Researcher: The target is acylphosphatase from Niastella yeongjuensis: MEQTISITVIGLVQGVYYRQSTKEKALELGISGIVKNLPNGNVHILATGTAHQLDELVHWCKQGPPHAKVNSVNVEPMEKQVFMSFVIQRS

The starting antibody Fv, each chain numbered sequentially, is: VH: QVQLQQSRAELARPGASVKMSCKASGYTSTGEGMQWVKQRPGQALEWIGYIYPGDGDTKNNQKFKDKATLTADKSSSTAYMQLSSLTSDDSAVYYCARNHDDGIYWGQGTTLTVSS VL: DIVLTQSPAILSVTPGDSVSLSCRASQSVDDEFHWYQQRSHESPRLLITYATLLQSGIPSRFSGNGSGTDFTLNINSVETEDFGMYFCQQDRRGRYTFGGGTKLEIK

Structure prediction before any mutation:
């Protein structure tokens, strides 16, 4: 029943603790995956969970942490991937 | 290459105010927070507070609530800190710092000397 | 506020020795933890970010480990340029706090 999605968050989302807050939210929801900063200023998430869990994560992503200004959230289905936990991928 | 350039050293009298600046260059993101830190000679670093220029939000360490006022000008990528009612305890080096691309970048510091 | 406690306050060694510096946080900071070197009259120099990530231009004799509350900076085969002050720092939720420092000095 689990699926994997790719989430791209566009806006003023780097340098505002977005990745750290995403990790906290994902762990609260029971979601596994990876979050990272992209060179273009966006944040990218690969998330594996149930449809309900992933819907809740995407809803949160539209708001983000207090100092973020999210312009758009683009979601794409992905082939299923298994992650052991939710981690921040640091360069 | 991101750089933080701070204003020149200041000499002030007790009771005065000074305003120092920190300009970000090399990369013009204006949404990232700017942090301010104090270091007296031979002492540990103390966090003063931050400002997020994107929404204008600030937070000060309680110790600096009535001492430091943080502002920013997004169009010039410059953050400011005003220190008021100066005393000799305010003599220190003041740094700005910013989290960027999984690093923390520091300015060169601005030395403030308060003397009668 | 999250308090960072560094030990020892002073560490006296001979060049070539290997040393470990300790920093303990009063509550978990996950991996939002950083190590700095500071020489007299200079701004802090970031050595290790996020507990373990060596910064570009920092010699590989420096390394960091730990997560949560207990963190260690290792210096293998101390060189004469390594003497000076070392600080730990955390930035959880954008609020910086710093350790009191460890002075690494020549024996």

Modeller: All structures and outcomes here are computed, not measured.

Researcher: The first trial changes heavy Tyr52 to Glu and Gly54 to Tyr, and light Asp31 to Asn and Arg92 to Ile. Is that favourable for binding?

Modeller: No, it is predicted to be very unfavourable, with no reliable pose. In CDR-H2, Tyr52 lay against target Val16 and His67, and Gly54's backbone hydrogen-bonded to target Lys69. Light Asp31 and Arg92 formed salt bridges with target Arg90 and Glu24. Removing a ring and both charge pairs may be too much at once.

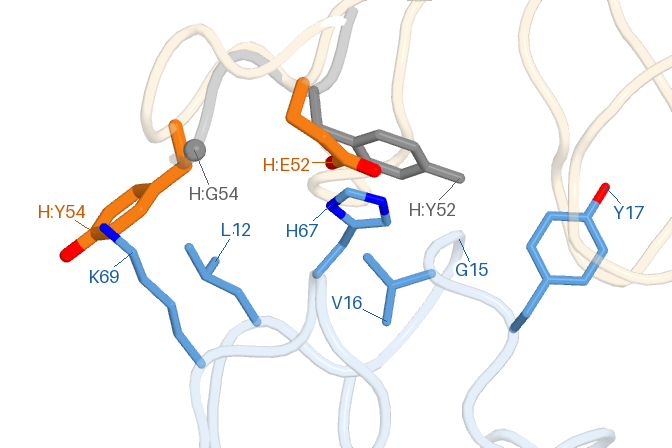
Heavy Tyr52 to Glu and Gly54 to Tyr, overlaid on the earlier pose near target Val16, His67 and Lys69, with old side chains gray, new ones orange and target residues blue. Dashes in these pictures mark polar contacts in a single prediction; only those that persist from model to model count as bonds in the text.

Researcher: Does changing heavy Asp101 to Thr and Asp102 to Trp, in CDR-H3, improve, impair or maintain binding?

Modeller: It likely impairs it severely. Asp101 only grazed target Gln14, but Asp102 paired with target Arg19 and Arg90 and hydrogen-bonded to Ser91's backbone. Neither replacement offers those arginines a negative charge, which may be why no dependable pose emerges.

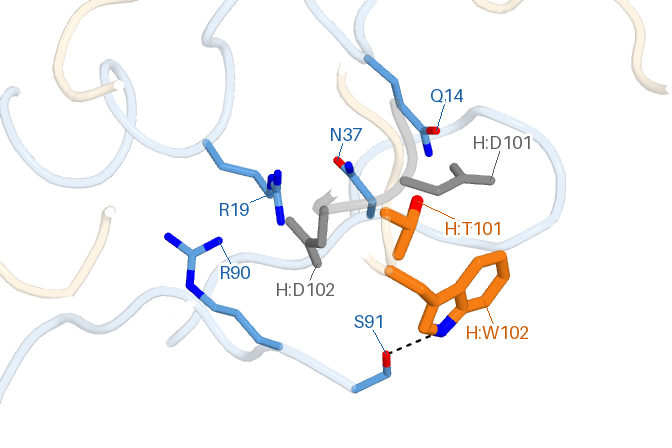
Heavy Asp101 to Thr and Asp102 to Trp, with target Gln14, Arg19 and Arg90.

Researcher: With heavy Gly31 to Pro and Asp102 to Tyr, plus light Asp91 to Leu and Gly94 to Trp, would the antibody lose grip?

Modeller: Yes, its predicted grip loosens sharply, leaving its placement uncertain. Besides Asp102's salt bridges, this removes the CDR-L3 Asp91 side chain that hydrogen-bonded to target Tyr17. Gly31 skimmed target Leu12 and Val16, and Gly94 skimmed Tyr17; replacing glycines could also strain the loops.

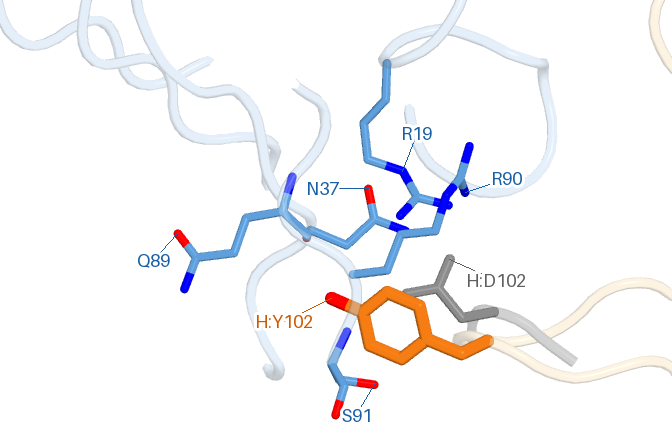
Heavy Asp102 to Tyr, overlaid on the earlier pose near target Arg19, Arg90 and Ser91.

Researcher: Does heavy Gly31 to Tyr with Asp102 to His gain or lose affinity?

Modeller: It loses a great deal of predicted affinity and has no trustworthy pose. Mostly neutral histidine is a poor partner for arginines, and tyrosine may crowd CDR-H1. Either could be responsible.

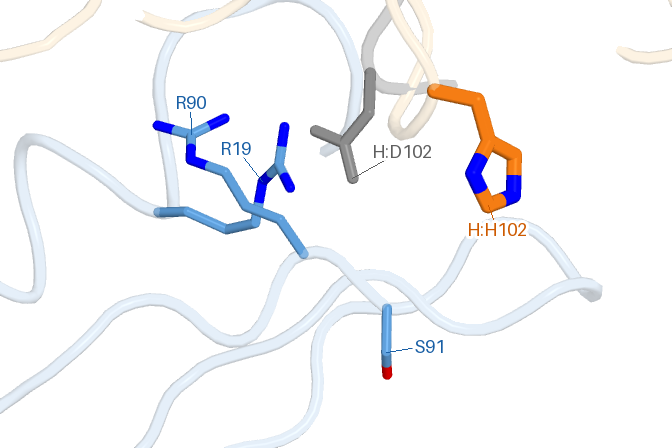
Heavy Asp102 to His, with target Arg19, Arg90 and Ser91.

Researcher: Where does heavy Gly54 to Tyr and Asp102 to Ser, with light Arg92 to His, land relative to the best design so far?

Modeller: On par in the predictions, so the starting design stays. Tyr54 trades the backbone hydrogen bond for packing against target Leu12 and Lys69. Ser102 makes no lasting contact, and His92 only brushes target Gln20 and Glu24. The salt bridges at both positions are therefore dispensable here, perhaps offset by the new packing.

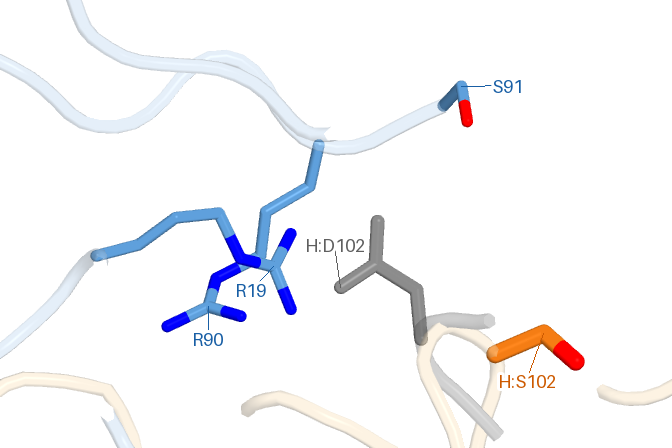
Heavy Asp102 to Ser, with target Arg19, Arg90 and Ser91.

Researcher: Does heavy Gly54 to Ile, with light Asp31 to Asn and Gly94 to Pro, retain less affinity?

Modeller: Yes, far less is predicted, and the pose is unresolved. Asn31 in CDR-L1 lacks the charge that paired with target Arg90. Isoleucine and proline also restrict the backbone where glycines met target Lys69 and Tyr17. These effects can't be separated.

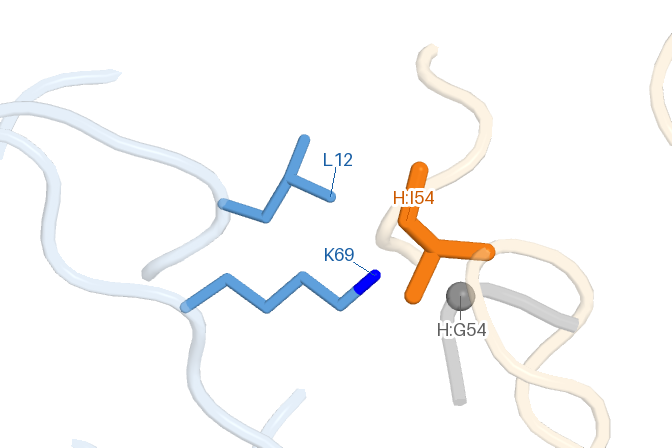
Heavy Gly54 to Ile, overlaid on the earlier pose near target Leu12 and Lys69.

Researcher: Is heavy Asp102 to Gly favourable alongside light Tyr50 to Gln, Arg92 to Val and Tyr96 to Asp?

Modeller: No, it is modelled as strongly unfavourable, without a settled pose. Light Tyr50 in CDR-L2 rested on target Arg90, and Tyr96 grazed target Tyr17. Since the fifth trial tolerated losing Asp102 and Arg92, removing these rings is a plausible cause, though unproven.

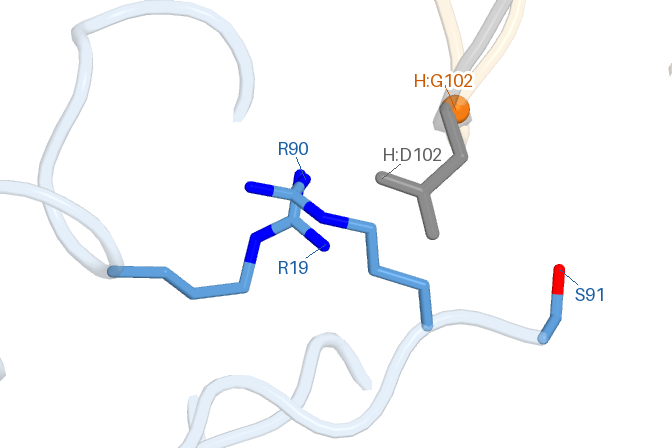
Heavy Asp102 to Gly, overlaid on the earlier pose near target Arg19, Arg90 and Ser91.

Researcher: What would heavy Ser29 to Phe, Glu32 to Phe and Asn99 to Arg do to binding?

Modeller: They likely impair it, and the pose shifts. Glu32 in CDR-H1 sat against target Gly15, whereas Phe32 meets target Pro39, Asn40 and Gly41. Arg99 loses Asn99's faint contact with target Gly15 and Tyr17, and position 29 has no stable contact either way. The larger side chains may not fit the original arrangement.

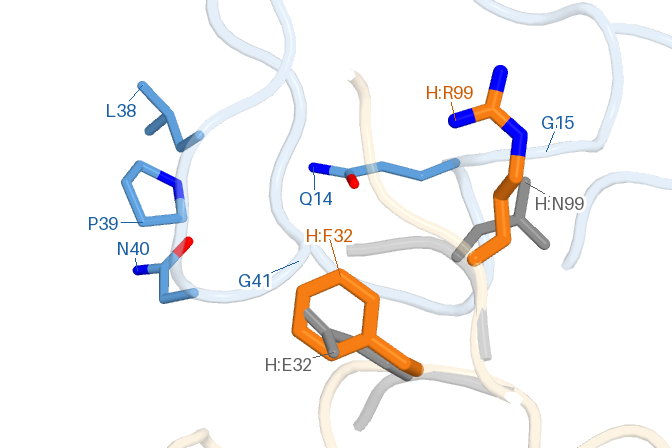
Heavy Glu32 to Phe and Asn99 to Arg, with the old binder overlaid on the new pose near target Gly15, Pro39, Asn40 and Gly41.

Researcher: Would heavy Tyr50 to His and Asp55 to Asn, with light Glu32 to His and Arg93 to Tyr, loosen the grip?

Modeller: Yes, greatly, by prediction, and no credible pose remains. Heavy Tyr50 grazed target His67, and Asp55 hydrogen-bonded to it. Light Glu32 lay against target Gln20, while Arg93 paired with target Glu24. Disturbing both chains' polar contacts together may explain it.

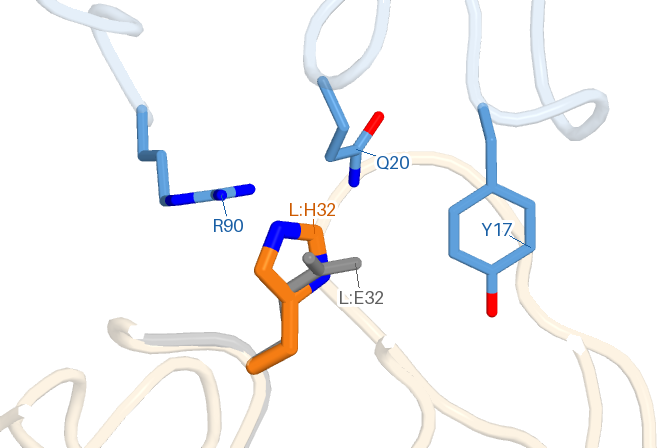
Light Glu32 to His, overlaid on the earlier pose near target Tyr17, Gln20 and Arg90.

Researcher: Is affinity gained or lost with heavy Asn99 to Gln and Gly103 to Ile, plus light Leu53 to Ile?

Modeller: Predicted affinity is gained, making this the best design so far. Gln99 in CDR-H3 hydrogen-bonds to target Tyr17, which the shorter asparagine only grazed, and heavy Tyr50 gains a hydrogen bond to target His67. Position 103 still has no persistent contact, and Ile53 gives up leucine's packing on target Arg90. Glutamine's reach may help, but all three changes go forward together.

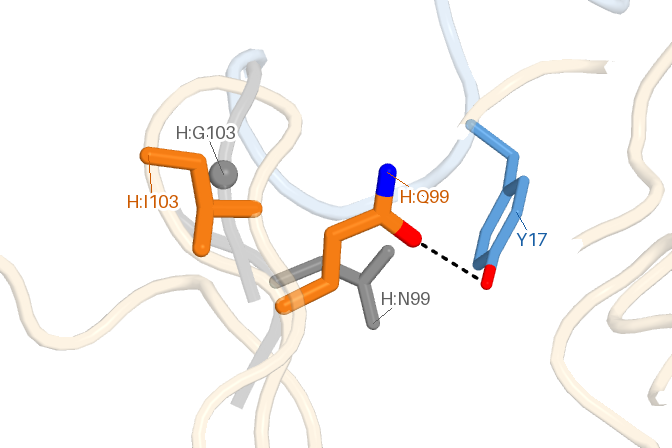
Heavy Asn99 to Gln and Gly103 to Ile, with target Tyr17.

Researcher: Where does heavy Glu32 to Arg and Asp55 to Ser, with light Asp30 to Glu and Tyr50 to Phe, land?

Modeller: Far below the best design so far, with no convincing predicted pose. Arg32 reverses a charge beside target Gly15, and Phe50 lacks the hydroxyl for hydrogen-bonding to target Arg90. Asp55's bond to target His67 and Asp30's salt bridge with target Lys23 may also depend on side-chain length.

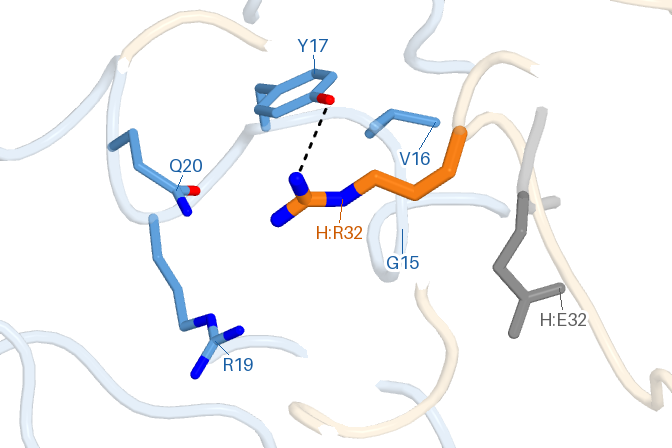
Heavy Glu32 to Arg, with target Gly15, Val16 and Arg19.

Researcher: Does heavy Gly31 to Asp, Gly33 to Tyr and Tyr52 to Phe retain less affinity?

Modeller: No, about the same is predicted, so these changes aren't adopted. Gly33 in CDR-H1 only skimmed target Gly15; Tyr33 lies against target Val16, Tyr17 and His67 and hydrogen-bonds to His67. Phe52 keeps tyrosine's packing, and Asp31's contacts stay faint. Light Ile53 now meets target Arg90, but heavy Tyr50's hydrogen bond and light Asp91's packing on Tyr17 disappear, possibly cancelling the gains.

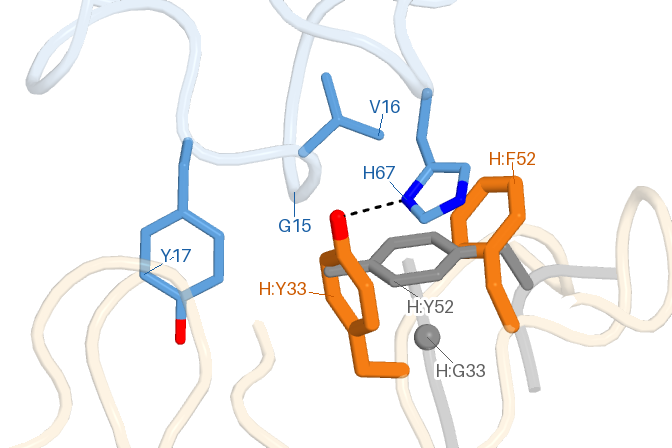
Heavy Gly33 to Tyr and Tyr52 to Phe, with target Val16, Tyr17 and His67.

Researcher: Are those same three changes favourable with light Tyr96 to Trp added?

Modeller: Yes, they are predicted to be, and all four enter the best design so far. Tyr33 again engages target Tyr17 and His67. Light Glu32 gains a salt bridge with target Arg90, and light Arg93 packs against Tyr17, although light Arg92 loses target Glu24. Trp96 alone distinguishes this from the previous trial, yet has no stable target contact. It may act indirectly by shaping CDR-L3.

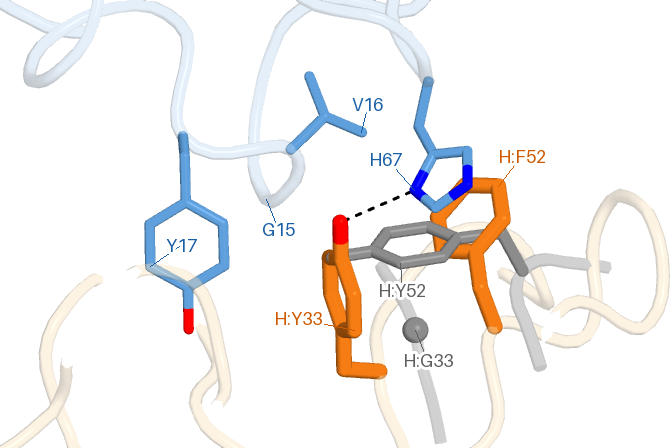
Heavy Gly33 to Tyr and Tyr52 to Phe, with target Gly15, Val16, Tyr17 and His67.

Researcher: How does binding respond to heavy Glu32 to Gln and Tyr33 to Thr, with light Glu32 to Gln and Tyr50 to Ser?

Modeller: It is likely much impaired, with the pose in doubt. Heavy Glu32 had no regular contact, but Thr33 removes the ring against target Tyr17 and His67. The light changes strip both a charge and a ring from target Arg90, so both patches probably suffer.

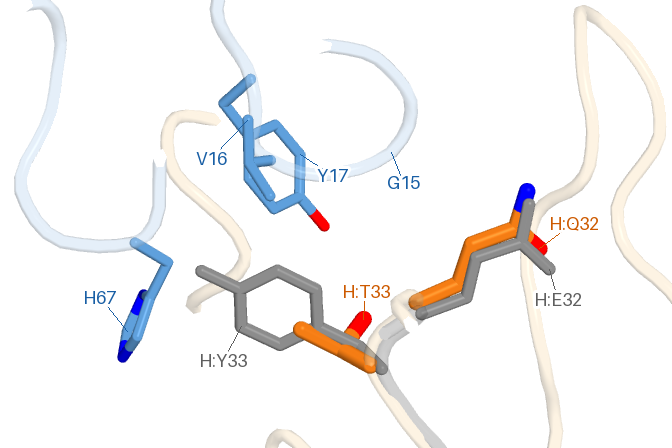
Heavy Tyr33 to Thr and Glu32 to Gln, with target Gly15, Tyr17 and His67.

Researcher: Would heavy Ser29 to Phe with Glu32 to Asp lose grip?

Modeller: No, its predicted grip tightens, and both changes are kept. Neither CDR-H1 position holds a target contact before or after, so the cause is unclear and presumably indirect. Heavy Tyr50 gains packing on target His67, His100 meets target Gln14, and Gln99 regains its hydrogen bond to target Tyr17. Heavy Asp102 loses its salt bridge with target Arg19.

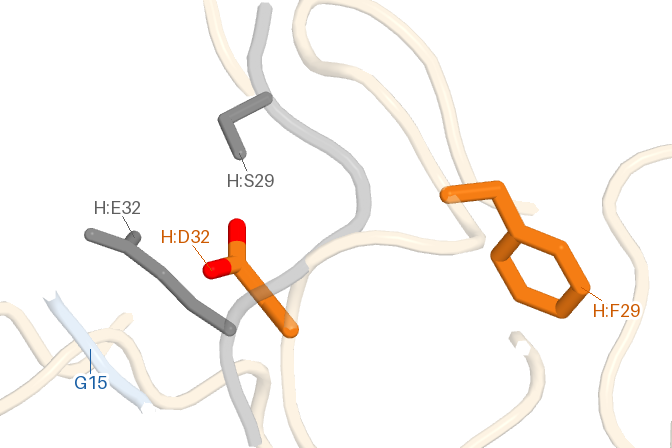
Heavy Ser29 to Phe and Glu32 to Asp, with target Gly15.

Researcher: Which design is best overall?

Modeller: That last one, predicted to bind far better than the start, with a confidently modelled interface: VH: QVQLQQSRAELARPGASVKMSCKASGYTFTDDYMQWVKQRPGQALEWIGYIFPGDGDTKNNQKFKDKATLTADKSSSTAYMQLSSLTSDDSAVYYCARQHDDIIYWGQGTTLTVSS VL: DIVLTQSPAILSVTPGDSVSLSCRASQSVDDEFHWYQQRSHESPRLLITYATILQSGIPSRFSGNGSGTDFTLNINSVETEDFGMYFCQQDRRGRWTFGGGTKLEIK

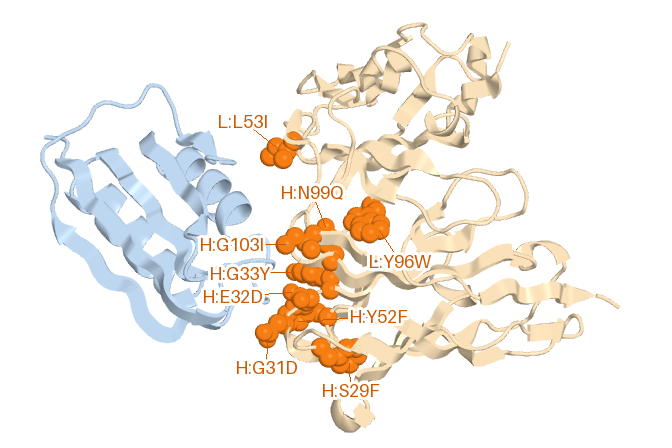
The final complex, target pale blue and binder pale orange, with side chains that differ from the start as orange spheres.

Researcher: What does this target want from a binder?

Modeller: The predictions favour aromatic rings around target Val16, Tyr17 and His67, supplied by heavy Tyr33, Tyr50 and Phe52. They also favour hydrogen-bond partners: heavy Gln99 and light Asp91 for Tyr17, and heavy Tyr33 and Asp57 for His67.

Target Arg90 suits acids and a tyrosine, here light Asp31, Glu32 and Tyr50. Target Arg19 pairs with heavy Asp101, which also hydrogen-bonds to target Gly15 and Asn37. Target Glu24 suits a positive partner, light Arg93. Away from direct contact, light Trp96 helps in the setting tried.

The predictions argue against stripping Arg90's light-chain partners, placing rings at heavy 102, or putting phenylalanine or arginine at heavy 32. Each came with other changes, so those warnings apply most firmly to the combinations tried.